Researcher: The target is an Hsp20 family protein from Candidatus Bathyarchaeota archaeon.

Target sequence: MKEPEPLIDIFQNGDNIMVVAELKGFRKENIKARVEKRRLVLSANAHGRSYHKILSLPKAVVPESMRMAYKNGVVEIILKKAIEAKAIKELAG

Starting nanobody, numbered sequentially along the chain: DVQLVESGGGLVQPGGSLRLSCAASGRTFSTLHMGWFRQAPGKEREFVVAISSDGNTWDAVSLEGRFTISRDNAKNTVYLQINSLRPEDTAVYYCASLNRKDLRSINLAYVYDYWGQGTLVTVSS

Co-folded model of the target and the binder:
């Protein structure tokens, strides 16, 4: 039997992309997330249950910046947007 | 405590624009983070946009940048500018306030402390 589609919110600010998903019935160690450029792969596996989703992100992200939390059945993932190749001003005021 | 009152809702045509206001009173507005949520008939309340006390903004990616939040600390007011209105934007729009340092969950309605009564936006189909 397939699980209902969980509610997933993707939102952003200037520096970050945030993904929030309702994944009730799992523990944090059962939840895995990985990222490639502009795709986030979110999966969860526990006794008798599995979940797998691939999400398109609006910007490329820095994979090692990922932070994940799980509270009250909600997964929260924060990813830093990748810096475009631009001149960076390295001047101490 | 904080009291929030939304205004500016109404009936609009598709493709139109609308600006909602949320007046705050009670607590020092300049320390509050503010958010807009909406709830369409038969649907869950969903996050639209938020603004921190220092002016950083968050927006839902699915709304394609059509919703812009701003604040005027002198008037204790936050605004929601809605452009390119579509029939699916029909909803009750709620203003909410949050006073905490950790903004990782700014999209989650349950972290907000105070809520307005909402203002109805209807987009003709």
């Amino acid at each position: 039997m397939k699980e209902p589609e969980p509610l997933i919110d993707i939102f952003q600010n200037g520096d970050n992309i945030m993904v929030v998903a309702e994944l009730k019935g799992f523990r944090k160690e059962n939840i895995k997330a990985r990222v490639e450029k502009r795709r986030l792969v979110l999966s969860a596996n526990a006794h008798g249950r599995s979940y797998h989703k691939i999400l398109s992100l609006p910007k490329a992200v820095v994979p090692e910046s990922m932070r994940m939390a799980y509270k009250n059945g909600v997964v929260e993932i924060i990813l830093k947007k990748a810096i475009e190749a631009k001149a960076i001003k390295e001047l101490a005021g | 405590d904080v009291q929030l009152v939304e205004s500016g809702g109404g009936l609009v045509q598709p493709g139109g624009s609308l600006r909602l206001s949320c007046a705050a009173s009670g607590r020092t507005f300049s320390t509050l983070h503010m958010g807009w949520f909406r709830q369409a008939p038969g649907k869950e309340r969903e996050f639209v946009v938020a603004i921190s006390s220092d002016g950083n903004t968050w927006d839902a990616v699915s709304l394609e940048g059509r919703f812009t939040i701003s604040r005027d600390n002198a008037k204790n007011t936050v605004y929601l500018q809605i452009n390119s209105l579509r029939p699916e934007d029909t909803a009750v729009y709620y203003c909410a306030s949050l006073n905490r340092k950790d903004l990782r969950s700014i999209n989650l309605a349950y972290v907000y402390d105070y809520w307005g009564q909402g203002t109805l936006v209807t987009v003709s189909s």

Modeller: All structures and binding outcomes here are computed predictions, not measurements.

Researcher: What does N107→S do? In the binder's CDR3, N107 rests against target F11.

Modeller: Predicted binding is improved, and this mutant becomes the current lead. Serine keeps the F11 contact and hydrogen-bonds to target D9, while binder I106 also settles against F11. The smaller polar side chain probably fits better between the aromatic ring and the acid.

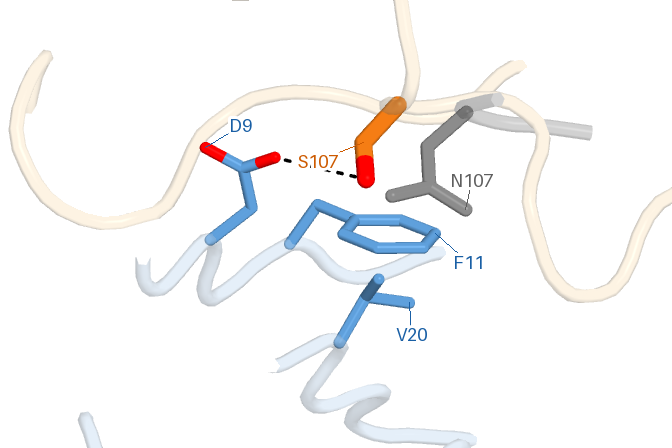
N107→S beside target D9, F11 and V20, with the old side chain gray, the new one orange and target residues blue. Here and below, any dashes link polar atoms that lie close in one sampled model; a bond that most other predictions lack is treated as absent in the text.

Researcher: What about D59→N + S105→D + S107→D + Y110→G? Binder D59, in CDR2, hydrogen-bonds to target Q12. In CDR3, S105 and S107 bond to target E76 and D9 respectively, and Y110 grazes target E22 and V74.

Modeller: Computed binding drops sharply, and no reliable complex emerges. Placing aspartates opposite acidic residues may cause repulsion, though no single substitution can be blamed.

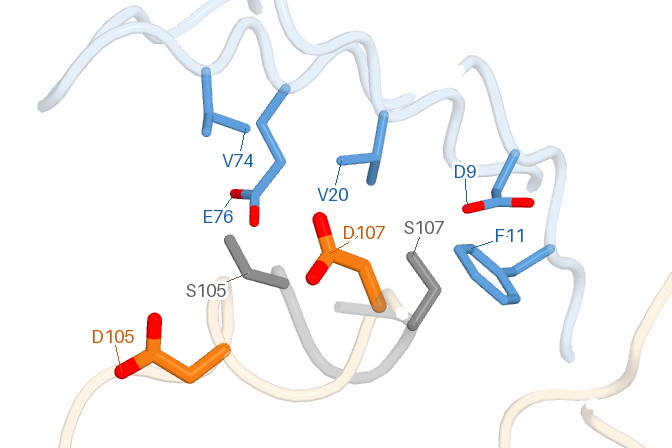
S107→D and S105→D with target D9, F11, V20, V74 and E76.

Researcher: And S52→G + S105→G + S107→N + Y110→R? This changes those same CDR3 positions, plus S52 in CDR2, which has no stable contact with the target.

Modeller: Predicted binding is greatly reduced, and the binder's placement becomes uncertain. Returning to N107 presumably gives up the earlier gain, but the starting design docks with that asparagine, so the other substitutions probably contribute.

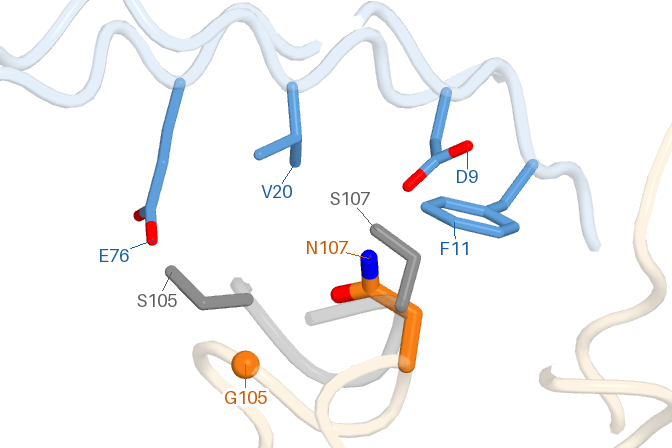
S107→N and S105→G with target D9, F11, V20 and E76.

Researcher: In the current lead, R104 of CDR3 forms a salt bridge with target E76 and touches target I78. What happens with R104→F?

Modeller: The modelled interface improves greatly, making this the current lead. The ring lies across target A69, Y70, K71, V74 and E76. Binder D102 also gains a salt bridge with K71 and no longer sits close to the like charge of E76. Broad packing on these strands and better charge pairing nearby seem to outweigh the arginine's salt bridge.

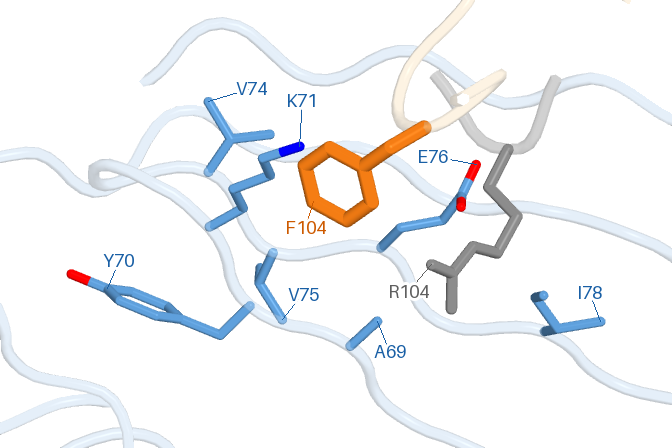
R104→F among target A69, Y70, K71, V74, E76 and I78.

Researcher: How does Y110→K fare? The binder's tyrosine only brushes target E22 and V74.

Modeller: Computed binding goes down steeply. Lysine forms a salt bridge with E22, but binder F104 loses contact with target Y70, and binder D59 packs less against target Q12. These shifts don't readily explain so large a loss, but they show that a new salt bridge need not help overall.

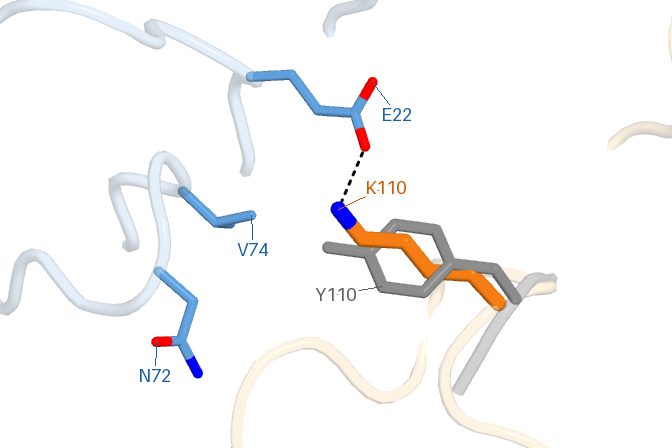
Y110→K near target E22, N72 and V74.

Researcher: What of D59→Y + S105→L + I106→N + L108→M? Binder D59 bonds to target Q12. In CDR3, S105 now touches target V20, I106 meets target F11, and L108 sits on target V20 and V74.

Modeller: Predicted binding is much reduced, with no dependable docking arrangement. A polar asparagine beside F11 and extra bulk near V20 could disrupt the hydrophobic packing, but their effects can't be separated.

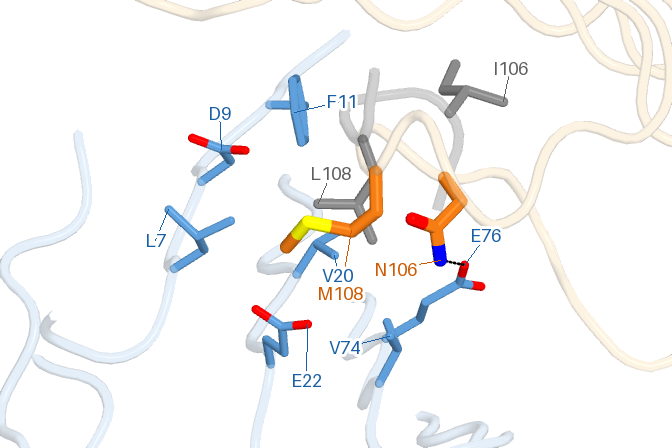
L108→M and I106→N with target residues including F11, V20 and V74.

Researcher: And S52→L + N56→D + S105→G + I106→L? Neither S52 nor N56 in CDR2 holds a lasting contact, while binder S105 and I106 touch target V20 and F11.

Modeller: Computed binding goes up, and all four substitutions enter the current lead. Binder D56 hydrogen-bonds to target N13, and the G105 backbone bonds to target E76. Binder L106 keeps the F11 contact, and L52 stays unengaged. Nearby, binder W58 reaches target N16, while D59 retains only its backbone bond to target Q12. The new hydrogen bonds may account for the gain, though no substitution is tested alone.

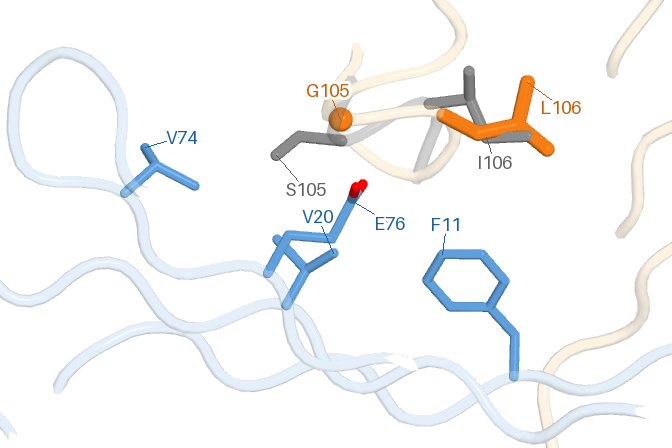
S105→G and I106→L with target F11, V20, V74 and E76.

Researcher: What does D59→N do by itself, given that backbone bond to target Q12?

Modeller: Predicted binding is essentially unchanged, so the current lead keeps D59. Asparagine makes the same bond between main chains, suggesting that the charge here matters little.

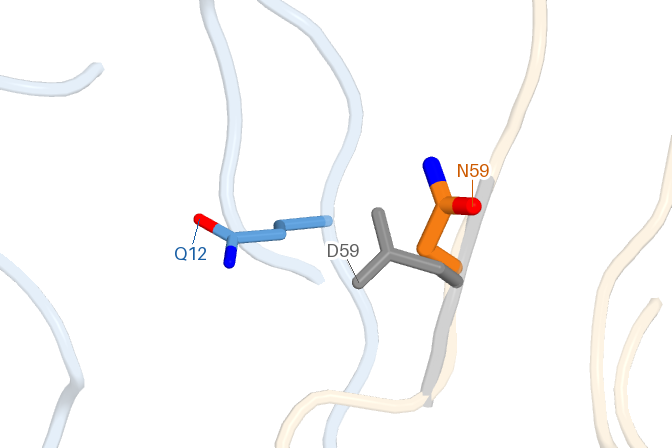
D59→N beside target Q12.

Researcher: What about F104→Y? The binder's phenylalanine covers target A69, Y70, K71, V74 and E76.

Modeller: The modelled interface deteriorates. Tyrosine hydrogen-bonds to the backbone of K71 and V74, but stops packing against A69, Y70 and V74, and binder D102 loses its salt bridge with K71. Satisfying the hydroxyl probably draws the ring out of its better position.

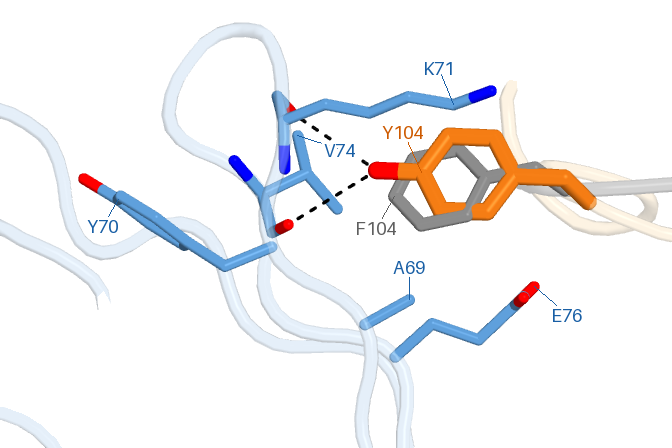
F104→Y among target A69, Y70, K71, V74 and E76.

Researcher: And L108→T, where the binder's leucine lies against target V20 and V74?

Modeller: Computed binding falls a long way. Threonine makes no consistent contact, probably being too short and polar for those valines. The loss also spreads along CDR3: D102 loses its salt bridge to target K71, F104 its contact with target Y70, and S107 its hydrogen bond to target D9.

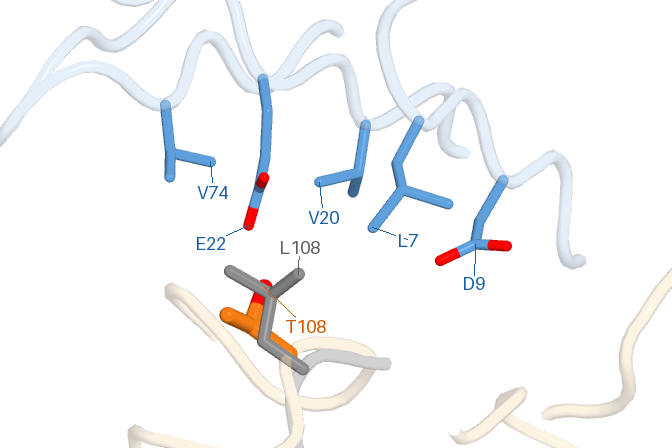
L108→T with target L7, D9, V20, E22 and V74.

Researcher: How about W58→Y + D59→L + G105→H + S107→V? In CDR2, W58 spans target F11, Q12, N13, N16 and M18. The other three hydrogen-bond to target Q12, E76 and D9, respectively.

Modeller: Predicted binding is heavily reduced, and the binder cannot be placed with confidence. A smaller ring at 58, crowding at 105 and the missing hydroxyl at 107 are all plausible causes.

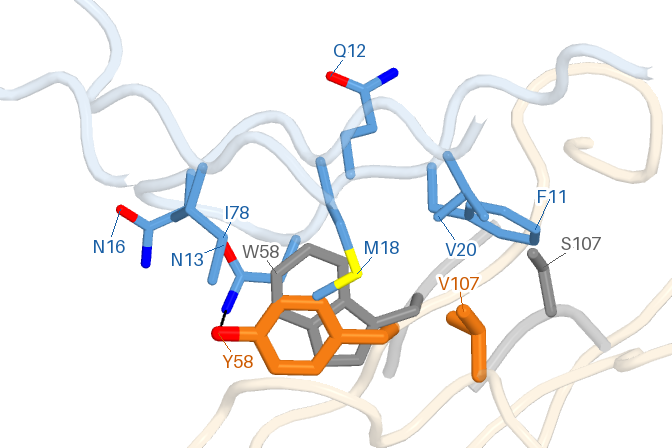
W58→Y and S107→V with target residues including F11, Q12, N13, N16 and M18.

Researcher: Binder D56 both touches and hydrogen-bonds to target N13. What follows from D56→E?

Modeller: Computed binding stays about level, and D56 remains in the current lead. Glutamate keeps the hydrogen bond without the packing, so either acid seems able to serve N13.

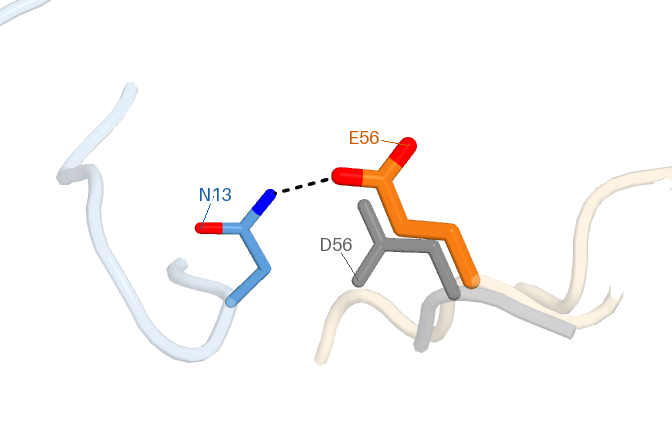
D56→E beside target N13.

Researcher: What about D54→S + D56→T + L108→Y + Y110→R? D54 in CDR2 has no regular partner, and D56 bonds to target N13. Binder L108 covers target V20 and V74, and Y110 skims target E22 and V74.

Modeller: The modelled interface deteriorates badly. Binder Y108 keeps V74 but loses V20, T56 hardly reaches N13, R110 just grazes target N72, and S54 remains unengaged. Binder T57 and W58 gain contacts with target N13 and I17, but L106 leaves target F11 and S107 packs less on target D9. This suggests a shifted binder with a poorer CDR3 fit, without identifying the substitution responsible.

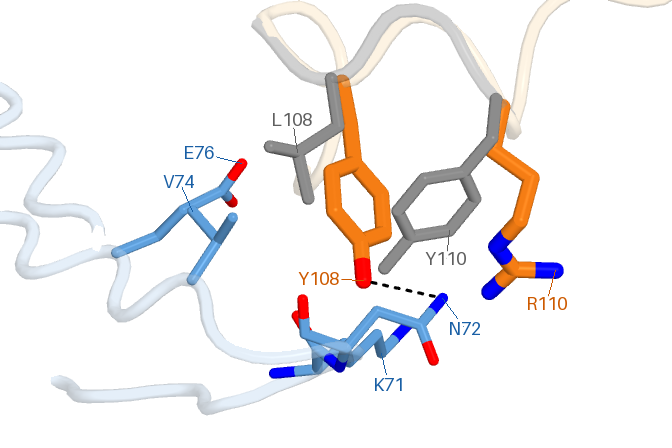
L108→Y and Y110→R near target K71, N72, V74 and E76, with the old binder overlaid on the new pose.

Researcher: And L108→P, replacing the leucine over target V20 and V74?

Modeller: Predicted binding is greatly reduced. Proline scarcely meets V20, and binder L106 loses target F11. Like threonine, it probably lacks leucine's reach, and its constrained backbone may also distort the loop.

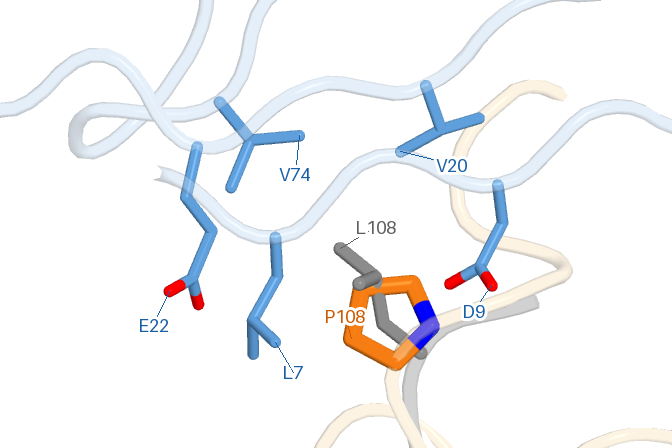
L108→P with target L7, D9, V20, E22 and V74.

Researcher: What does D59→S do, at the position whose backbone pairs with target Q12?

Modeller: There is no appreciable change in computed binding, and the current lead stands. Serine preserves the backbone bond, as asparagine does, which supports the idea that the main chain does the work here.

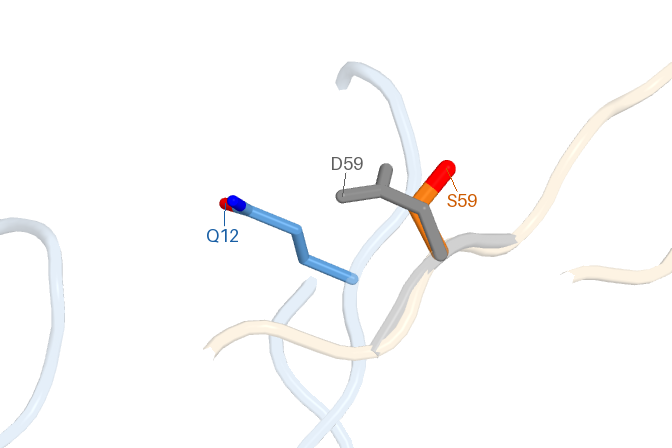
D59→S beside target Q12.

Researcher: How does D56→W fare, replacing the aspartate bonded to target N13?

Modeller: Computed binding goes down sharply, leaving no trustworthy pose. Aspartate and glutamate both fit, and earlier designs dock with asparagine, so tryptophan's bulk is a likelier cause than the lost charge alone.

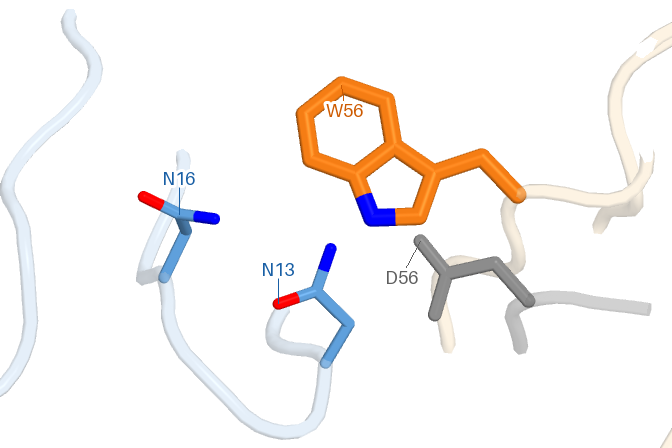
D56→W near target N13 and N16.

Researcher: And F104→R + G105→K + S107→V + L108→A? Binder F104 covers the patch around target Y70, G105 and S107 bond to target E76 and D9, and L108 rests on target V20 and V74.

Modeller: The modelled interface deteriorates severely. Binder R104 only brushes target M18 and E76, while K105 and A108 find no stable partners. Binder V107 touches target F11 and M18, and binder A60 gains F11, but L106 loses it and D102 loses its salt bridge to target K71. Removing both hydrophobic anchors at 104 and 108 probably contributes, though the four effects are entangled.

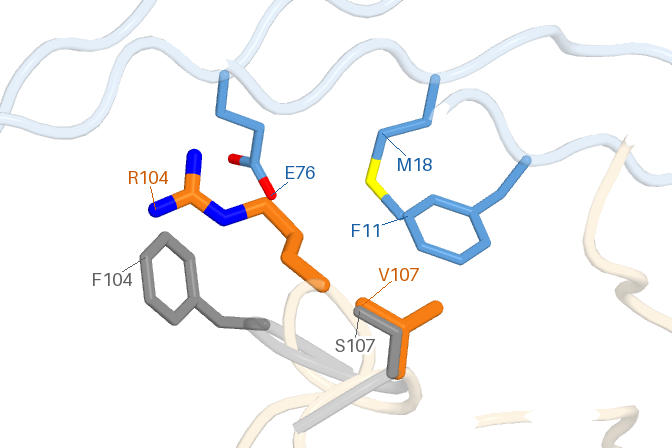
F104→R and S107→V near target F11, M18 and E76, with the old binder overlaid on the new pose.

Researcher: Which design comes out best overall?

Modeller: The one carrying S52→L + N56→D + R104→F + S105→G + I106→L + N107→S. Its predicted binding is greatly improved over the start, and its interface is modelled with confidence.

Final sequence: DVQLVESGGGLVQPGGSLRLSCAASGRTFSTLHMGWFRQAPGKEREFVVAILSDGDTWDAVSLEGRFTISRDNAKNTVYLQINSLRPEDTAVYYCASLNRKDLFGLSLAYVYDYWGQGTLVTVSS

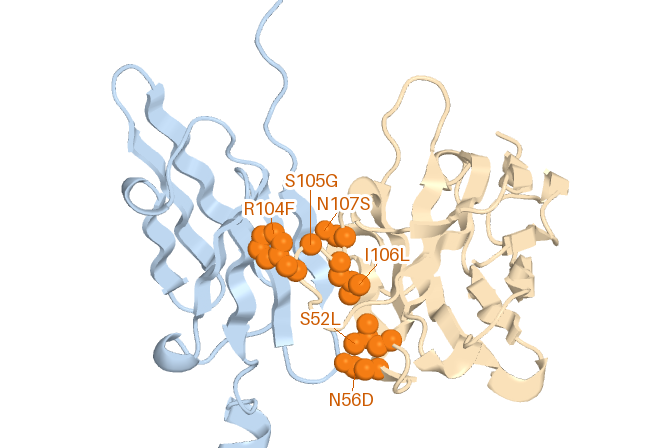
The whole final complex, with the target pale blue, the binder pale orange and side chains that differ from the start as orange spheres.

Researcher: So what does this target want from a binder?

Modeller: The predictions favor well-fitted hydrophobic side chains on the target's strands. The clearest cases are phenylalanine at binder 104, over target A69, Y70, K71 and V74, and leucine at binder 108, over target V20 and V74. Target F11 is another hub, surrounded by binder W58, L106 and S107 and framework residues F47 and V61, although only 107 is varied alone.

Around that packing, they favor a small hydroxyl side chain at binder 107 for target D9, and either acid at binder 56 for target N13. The best design also pairs binder D102 with target K71, and has backbone hydrogen bonds from binder 59, 61 and 105 to target Q12, I10 and E76. Position 59 accepts aspartate, asparagine or serine.

They disfavor arginine or tyrosine at binder 104, threonine or proline at 108, and tryptophan at 56. Acids directly facing target D9 and E76 look risky, though that rests on a combined mutant. Binder Y110 is best kept despite its light contacts, since every mutant that replaces it has much lower predicted binding.